Interviewer: The binder covers a largely helical patch on uL22, a protein of the bacterial large ribosomal subunit. These are the two sequences.

Target: MAEFKAHKHSVRMSPRKGRLVADLIRGKKVGEAVAILKNLETTCAEPILKTLNSAVANAHYQNEQNSELNVNLDALFVKSILIDGGTILKRMTPRAKGSGYKILKRTSHITIVVADCK

Starting minibinder, 68 residues: GPDDEEEDERLYDRAMRQILRAFARLVERGLPEKVALVRRFIRALQDPDDDYDPDLARQALRRARRLV

The two are predicted to dock like this:
């Protein structure tokens, strides 16, 4: 079983909410995962989809560079997806009637491993 | 108390997982009107700029029970 990995660091995404989406696609074939992520549109799906596409592109590239790998590109599936917490960005927003509000902007690190299932 | 808040978060996450699984099934079956309806619901509950909001978690639990 050949494995291919991609990372995306310091993504502006809540780790807790991202893990809900990650859990949804873990174990699915790449085609199914892509369809789900594209249809979500307005959640944490975009950075996860970009990371997934990078892992798939790495699989295609490695298969082209090493003919002995003989990767089954049509059988790629999401073997692993990990969402780690990153830096929390604190932002104060001024208001006319009171003190500023504290806004927490969370970041995440995404790691995706795709593998062929021959 | 803090135990009540933690329990609400777990129930919110469980309900959201169920809604997301139903969404995935609707996508796989090619039901675009239902997909669009559920997407709007998910978007309202999963604001990417929002951390955790206890009122939103309780609202999510109420809405999720109607879908399950």
């Amino acid at each position: 079983m050949a494995e291919f990995k991609a990372h995306k660091h310091s993504v502006r995404m809540s780790p807790r909410k991202g893990r809900l989406v990650a859990d949804l696609i873990r174990g699915k074939k790449v085609g199914e995962a892509v369809a789900i992520l594209k249809n979500l549109e307005t959640t944490c799906a975009e950075p996860i989809l970009k990371t997934l596409n990078s892992a798939v592109a790495n699989a295609h590239y490695q298969n082209e560079q090493n003919s002995e790998l003989n990767v089954n590109l049509d059988a790629l599936f999401v073997k692993s997806i990990l969402i780690d917490g990153g830096t929390i960005l604190k932002r104060m927003t001024p208001r006319a009637k009171g003190s500023g509000y504290k806004i927490l902007k969370r970041t995440s690190h995404i790691t995706i491993v795709v593998a062929d299932c021959k | 108390g803090p135990d009540d808040e933690e329990e609400d978060e777990r129930l919110y996450d469980r309900a959201m997982r169920q809604i997301l699984r139903a969404f995935a099934r609707l996508v796989e079956r090619g039901l675009p009107e239902k997909v669009a309806l559920v997407r709007r619901f998910i978007r309202a509950l999963q604001d990417p700029d929002d951390d955790y909001d206890p009122d939103l978690a309780r609202q999510a639990l109420r809405r999720a029970r109607r879908l399950v």

What is that surface like?

Designer: It has a hydrophobic middle, formed by the target's Leu20, Leu24, Ile36 and Leu40. Around that lie its basic Arg16 and Lys17, acidic Asp23, Glu32 and Glu41, and polar Asn39 and Thr42. The binder meets it with two helices and the loop after the second. Every structure and outcome here comes from a computer prediction, with no laboratory measurement behind it.

Interviewer: Take the binder's Leu20Met, in the first helix. How does it compare with the start?

Designer: Predicted binding is weaker. The binder's leucine rests against the target's Leu20 and Leu24, and with methionine there is no reliable docked structure to inspect. Both side chains are hydrophobic, so the spot may depend on leucine's particular shape. The start remains the working design.

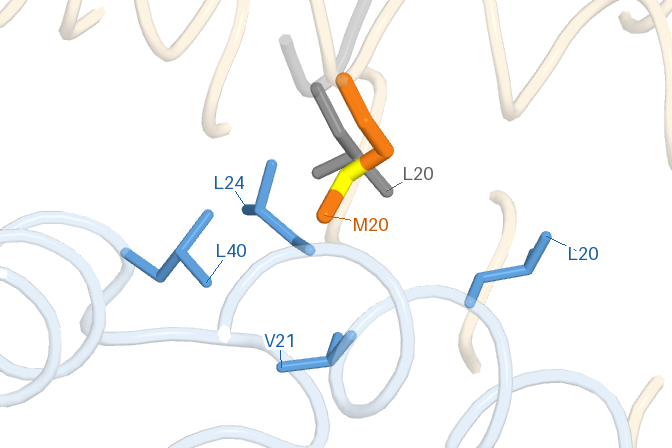
Leu20Met is overlaid on the earlier pose, with the old side chain gray, the new one orange and the target's Leu20, Val21, Leu24 and Leu40 blue. Throughout, dashed lines are the polar contacts of just the one model drawn; the discussion ignores those that don't recur across predictions.

Interviewer: What about Arg39Phe + Asp47Pro + Asp50Ala?

Designer: Predicted binding becomes much weaker, and the placement uncertain. The binder's Arg39, in the second helix, hydrogen-bonds to the backbone of target Asn39, lies against Leu40 and forms a salt bridge with Glu41. Phenylalanine cannot supply those polar bonds. Both aspartates make backbone hydrogen bonds to target Lys17, which a proline could disturb. The blame cannot be divided among the edits.

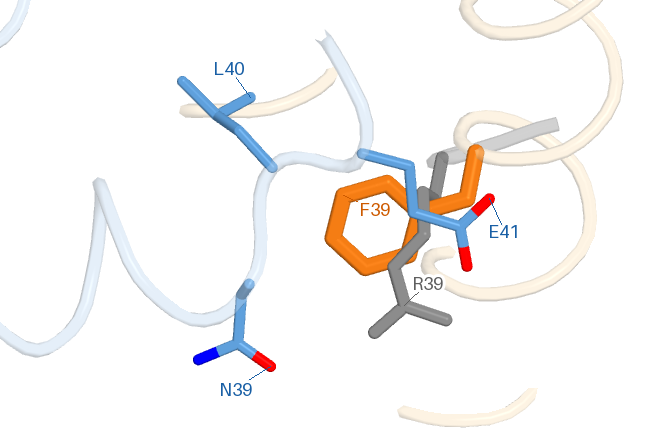
Arg39Phe is shown with the target's Asn39, Leu40 and Glu41.

Interviewer: And Arg43Lys + Asp50Thr + Asp51Ala?

Designer: Predicted binding is essentially unchanged. Arg43 only grazes target Thr42, whereas lysine settles against Glu41 and Thr42. In the binder's loop, position 50 gives up its hydrogen bond to Lys17, and position 51 its salt bridge to Arg106. Elsewhere, binder Glu9 pairs with target Arg16. Gains may offset losses, or these outlying contacts may matter little. We keep the start.

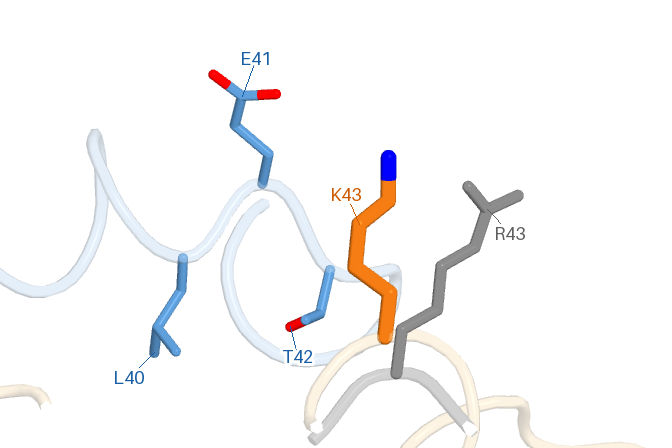
Arg43Lys appears beside the target's Leu40, Glu41 and Thr42.

Interviewer: How does Arg21Phe + Ala24Lys + Arg39Ala fare?

Designer: It weakens predicted binding and leaves the pose in doubt. The binder's Arg21 hardly reaches the target, but its Ala24 sits against target Ile36, plausibly an awkward place for a long, charged lysine. Alanine at 39 also removes the group that bonds to Asn39 and Glu41. Either could contribute.

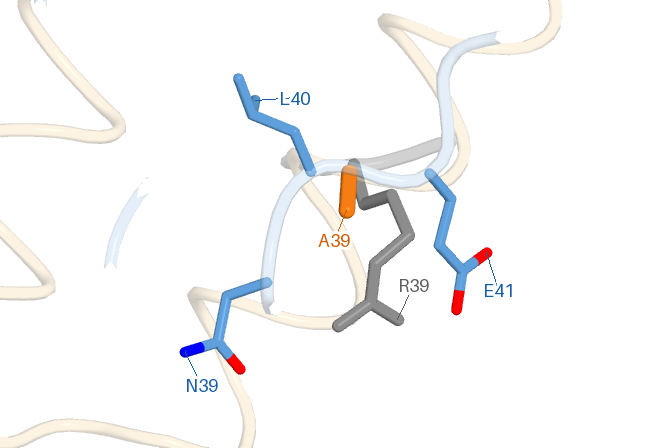
Arg39Ala is drawn with the target's Asn39, Leu40 and Glu41.

Interviewer: Next comes Leu20Met + Val27Arg + Asp51Asn.

Designer: Predicted binding is weaker than for the start, with no dependable pose. The methionine is already unfavorable alone, so this says little about its companions. Arginine puts a large charged group where binder Val27 fits against target Ala35 and Asn39, and asparagine removes the charge that pairs with target Arg106.

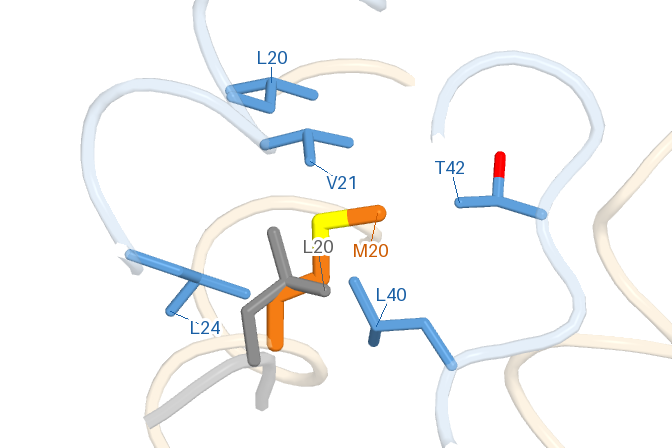
Leu20Met is shown among the target's Leu20, Val21, Leu24, Leu40 and Thr42.

Interviewer: What does Phe41Leu do, in the second helix?

Designer: It strengthens predicted binding and becomes the working design. Neither side chain has a lasting contact with the target, so the effect seems indirect. Perhaps the smaller leucine changes how the binder's helices sit together. Binder Ala24 now reaches target Leu24, and binder Glu28 pairs with target Lys28, while Tyr12 and Met16 lose their packing on the target's Arg16 and Leu20, respectively.

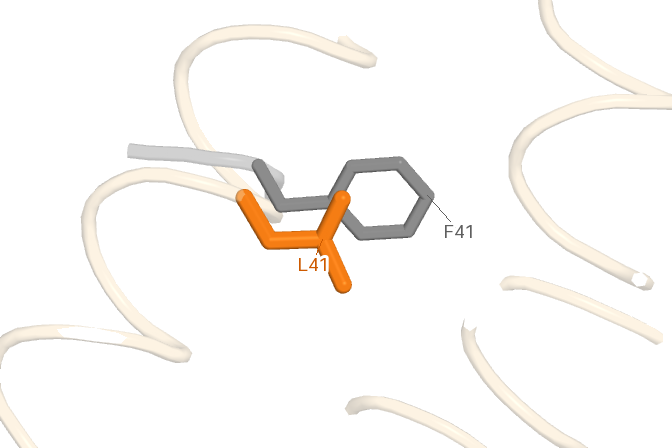
Phe41Leu is shown with no target residue near enough to draw.

Interviewer: On that background, what of Glu9Lys + Leu20Ile + Asp47Gln?

Designer: Predicted binding is far weaker, and the binder cannot be placed with confidence. Its Leu20 touches the target's Leu20, Leu24 and Leu40 in the working design. Isoleucine branches closer to the backbone and may fit that space poorly. Lysine at 9 also brings a positive charge near target Arg16, and position 47 has a backbone bond to Lys17 at stake. No single cause is isolated.

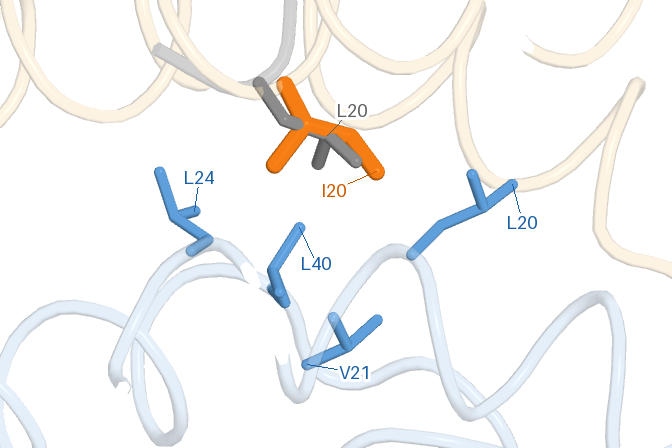
Leu20Ile appears with the target's Leu20, Val21, Leu24 and Leu40.

Interviewer: And Val35Leu by itself?

Designer: That brings a large drop in predicted binding. Val35, in the binder's second helix, lies against target Asn39. Leucine adds just one carbon, yet the pose becomes unreliable. I infer that there is little spare room here, though I cannot point to a clash.

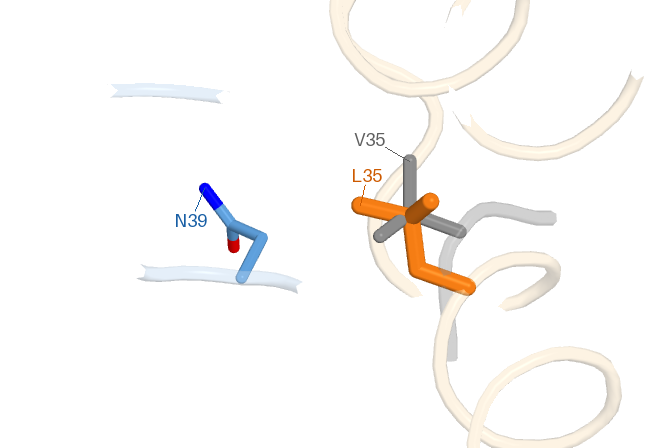
Val35Leu is shown next to the target's Asn39.

Interviewer: What happens with Tyr52Asn, in the loop?

Designer: Predicted binding comes out weaker. The tyrosine has no consistent target contact at this stage, and asparagine merely brushes target Arg16, so the contacts do not explain the loss. The working design keeps its tyrosine.

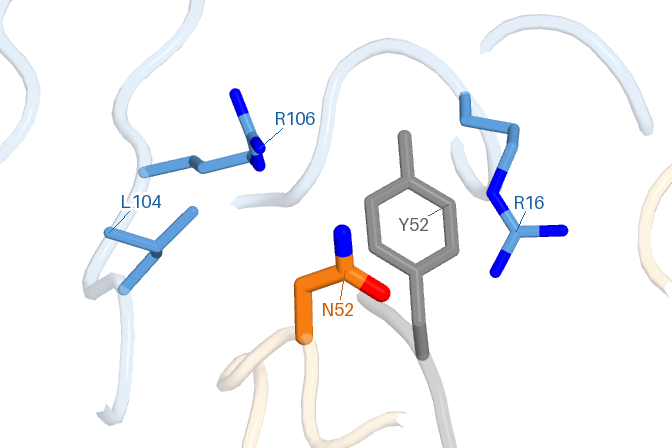
Tyr52Asn is shown with the old binder overlaid on the new pose, near the target's Arg16, Leu104 and Arg106.

Interviewer: Consider Ala22Ile + Glu28Arg + Arg43Lys.

Designer: Together they give stronger predicted binding, and all three enter the working design. Binder Glu28 pairs with target Lys28 but also sits near the like-charged Glu32. Arginine replaces that arrangement with a salt bridge to Glu32. Lys43 keeps the salt bridge that Arg43 makes to target Glu41 and adds packing there, while position 22 stays off the interface. The binder's Met16 also regains target Leu20, and its Gln46 meets Thr42. Relieving the repulsion is an appealing explanation, but the credit belongs to the set.

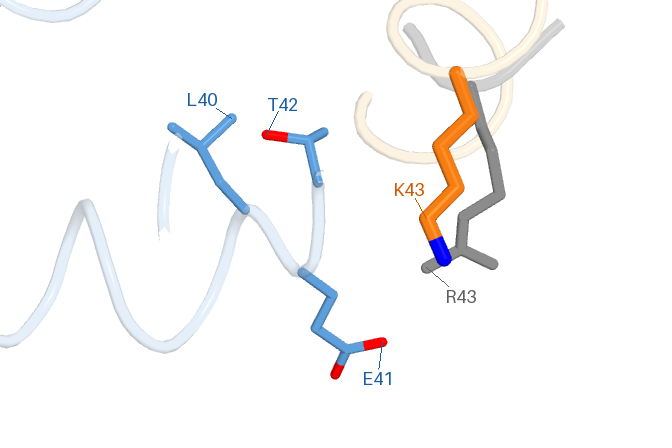
Arg43Lys is drawn with the target's Leu40, Glu41 and Thr42.

Interviewer: What does Arg39Glu do alone?

Designer: It makes predicted binding much weaker. Arginine's hydrogen bond to the backbone of target Asn39 and its salt bridge to Glu41 both go, and glutamate only skims that stretch. Binder Lys43 and Gln46 lose packing nearby too. A negative charge beside Glu41 is probably unwelcome. Since the variants carrying phenylalanine or alanine here also suffer, losing arginine's bonds is likely part of the cost as well.

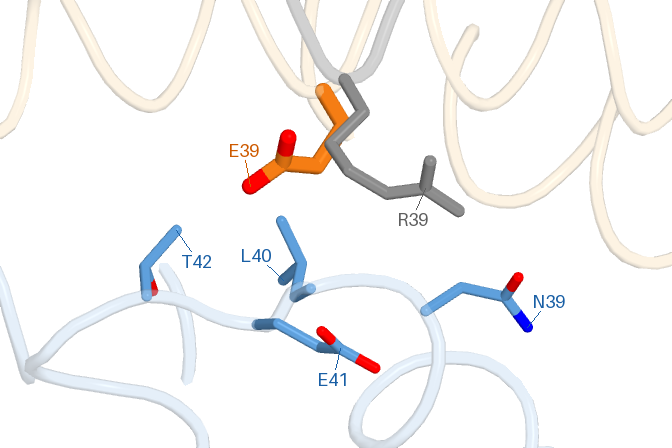
Arg39Glu is shown against the target's Asn39, Leu40, Glu41 and Thr42.

Interviewer: How about Asp13Tyr, in the first helix?

Designer: Predicted binding stays about level. Aspartate forms a salt bridge with target Arg16 and touches Leu20, while tyrosine lies against both. The ring's packing may make up for the lost charge pair. With no clear gain, Asp13 stays.

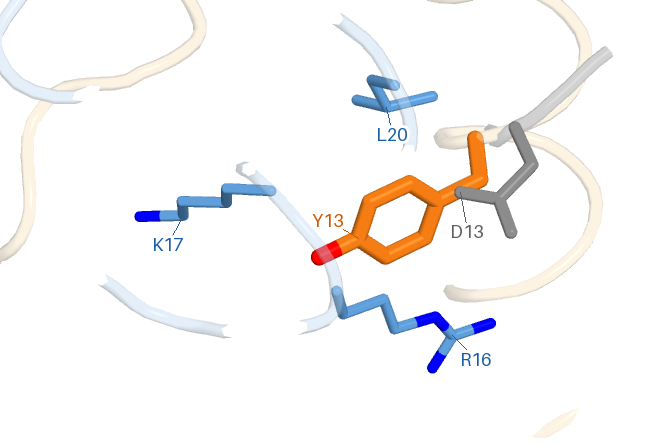
Asp13Tyr appears with the target's Arg16, Lys17 and Leu20.

Interviewer: And Gln46Leu, in the second helix?

Designer: Predicted binding is far stronger, so this edit is carried forward. Glutamine rests only on target Thr42, whereas leucine contacts both Thr42 and Lys17. Threonine's methyl group and lysine's carbon chain offer nonpolar surface, which probably suits leucine better than an amide. The neighbors gain as well: binder Asp47 now hydrogen-bonds to target Thr43, and Arg39 adds a hydrogen bond to Asn39. That suggests the helix seats more snugly.

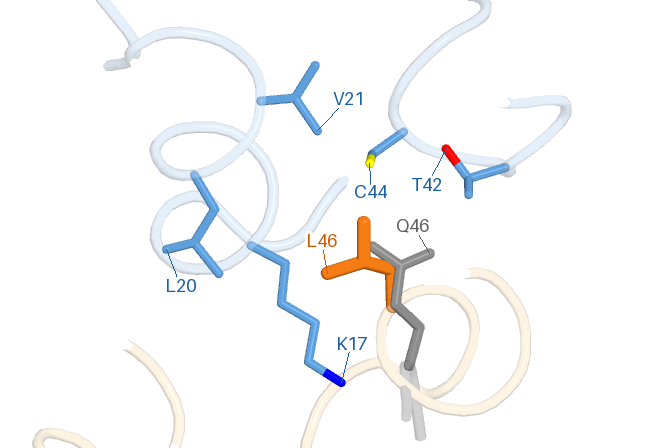
Gln46Leu is shown among the target's Lys17, Leu20, Val21, Thr42 and Cys44.

Interviewer: What follows from Phe23Tyr?

Designer: Weaker predicted binding. Phenylalanine, in the first helix, presses on target Asn39 and Leu40. Tyrosine keeps that packing, adds Ile36 and hydrogen-bonds to the target backbone. However, binder Val27 loses its contact with Asn39, and Arg39 loses its newly gained hydrogen bond there. Making room for the hydroxyl may cost more than its bonds return, so a residue's extra contacts need not help the whole interface.

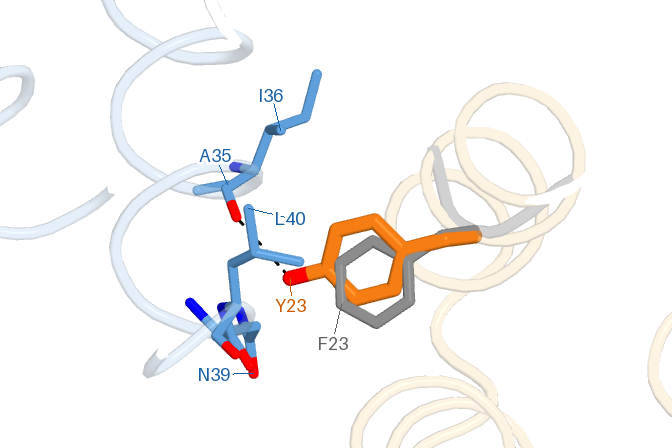
Phe23Tyr is drawn with the target's Ala35, Ile36, Asn39 and Leu40.

Interviewer: Take Leu45Trp.

Designer: Predicted binding falls sharply. The binder's Leu45 hydrogen-bonds to target Lys17 through its backbone, and with tryptophan that contact all but vanishes. Binder Tyr12 and Asp51 also lose Lys17, and Lys43 loses Thr42. The bulky ring may distort the binder's own packing and shift the groups that surround Lys17.

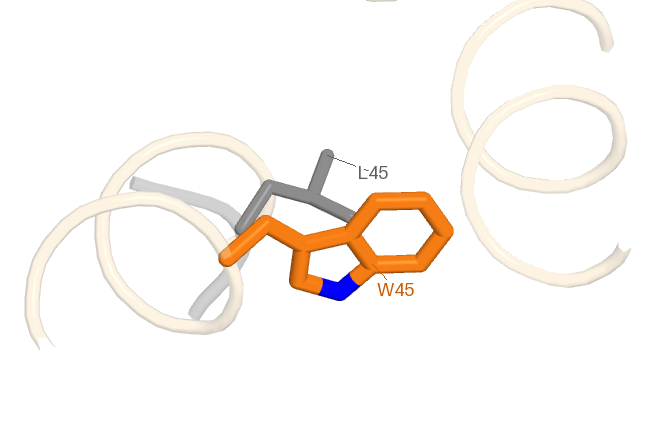
Leu45Trp is shown without target residues, as none lies close enough to draw.

Interviewer: What about Ile42Trp?

Designer: Predicted binding is much weaker with this edit. Isoleucine, in the second helix, sits against target Leu40. Tryptophan still touches Leu40 and also reaches Thr42, but binder Lys43 loses its packing on Thr42. The contacts alone hardly account for so large a drop, though the ring may be too big to fit well.

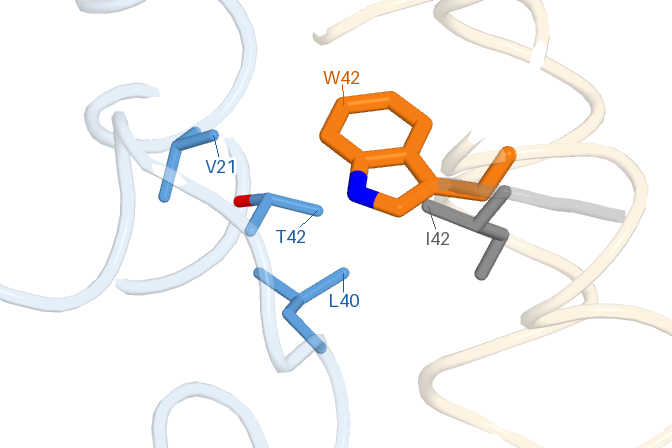
Ile42Trp appears beside the target's Val21, Leu40 and Thr42.

Interviewer: And Ile42Ser?

Designer: Here too, predicted binding is far weaker than for the working design. Small, polar serine scarcely reaches target Leu40, and added packing from the binder's Asp13 and Leu20 does not compensate. Taken with tryptophan, this suggests that the position needs a hydrophobic side chain of about isoleucine's size.

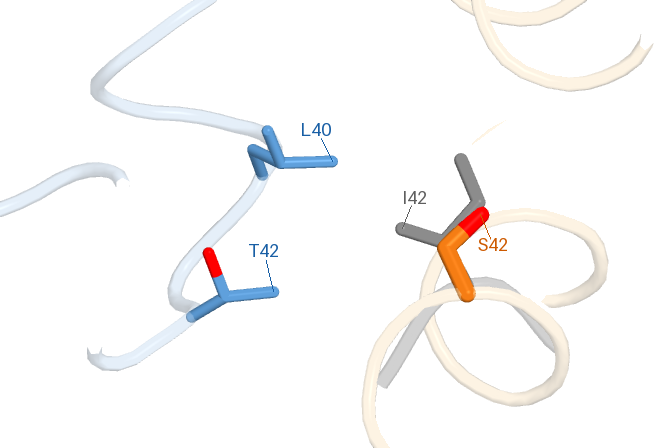
Ile42Ser is shown with the target's Leu40 and Thr42.

Interviewer: Which design comes out best overall?

Designer: The one carrying Ala22Ile + Glu28Arg + Phe41Leu + Arg43Lys + Gln46Leu. Its predicted binding is far stronger than the start's, and its interface is modelled with confidence.

Final sequence: GPDDEEEDERLYDRAMRQILRIFARLVRRGLPEKVALVRRLIKALLDPDDDYDPDLARQALRRARRLV

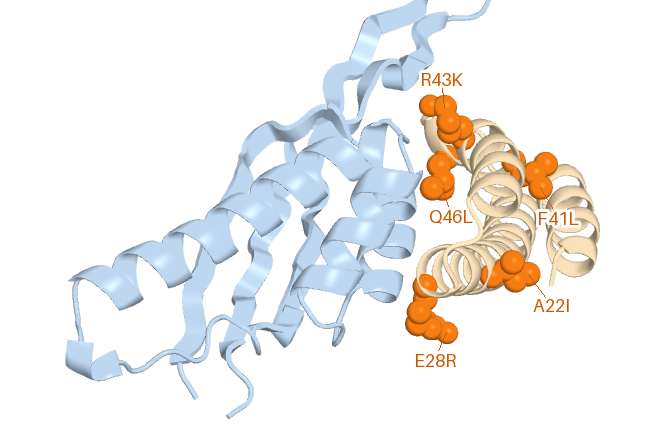
The whole final complex has the target in pale blue and the binder in pale orange, with orange spheres marking side chains that differ from the start.

Interviewer: So what does this target want from a binder?

Designer: The predictions favor closely fitted hydrophobic side chains in the middle. That means the binder's Leu20 against target Leu20 and Leu24, Phe23 and Ile42 against Leu40, Val35 against Asn39, and Leu46 between Lys17 and Thr42. Within the binder, leucine is preferred to phenylalanine at 41 and to tryptophan at 45.

At the rim, they favor arginine at binder position 39, bonding to the target's Asn39 and Glu41. Arg28 opposite target Glu32 belongs to a favorable set, though its own share is unknown. Position 13 accepts aspartate or tyrosine, and the loop's aspartates at 50 and 51 appear replaceable, at least alongside Lys43.

They argue against an acid at 39, extra bulk at 35, 42 or 45, a small polar residue at 42, and asparagine for Tyr52. Even mild-looking swaps, such as methionine at 20 or tyrosine at 23, weaken predicted binding.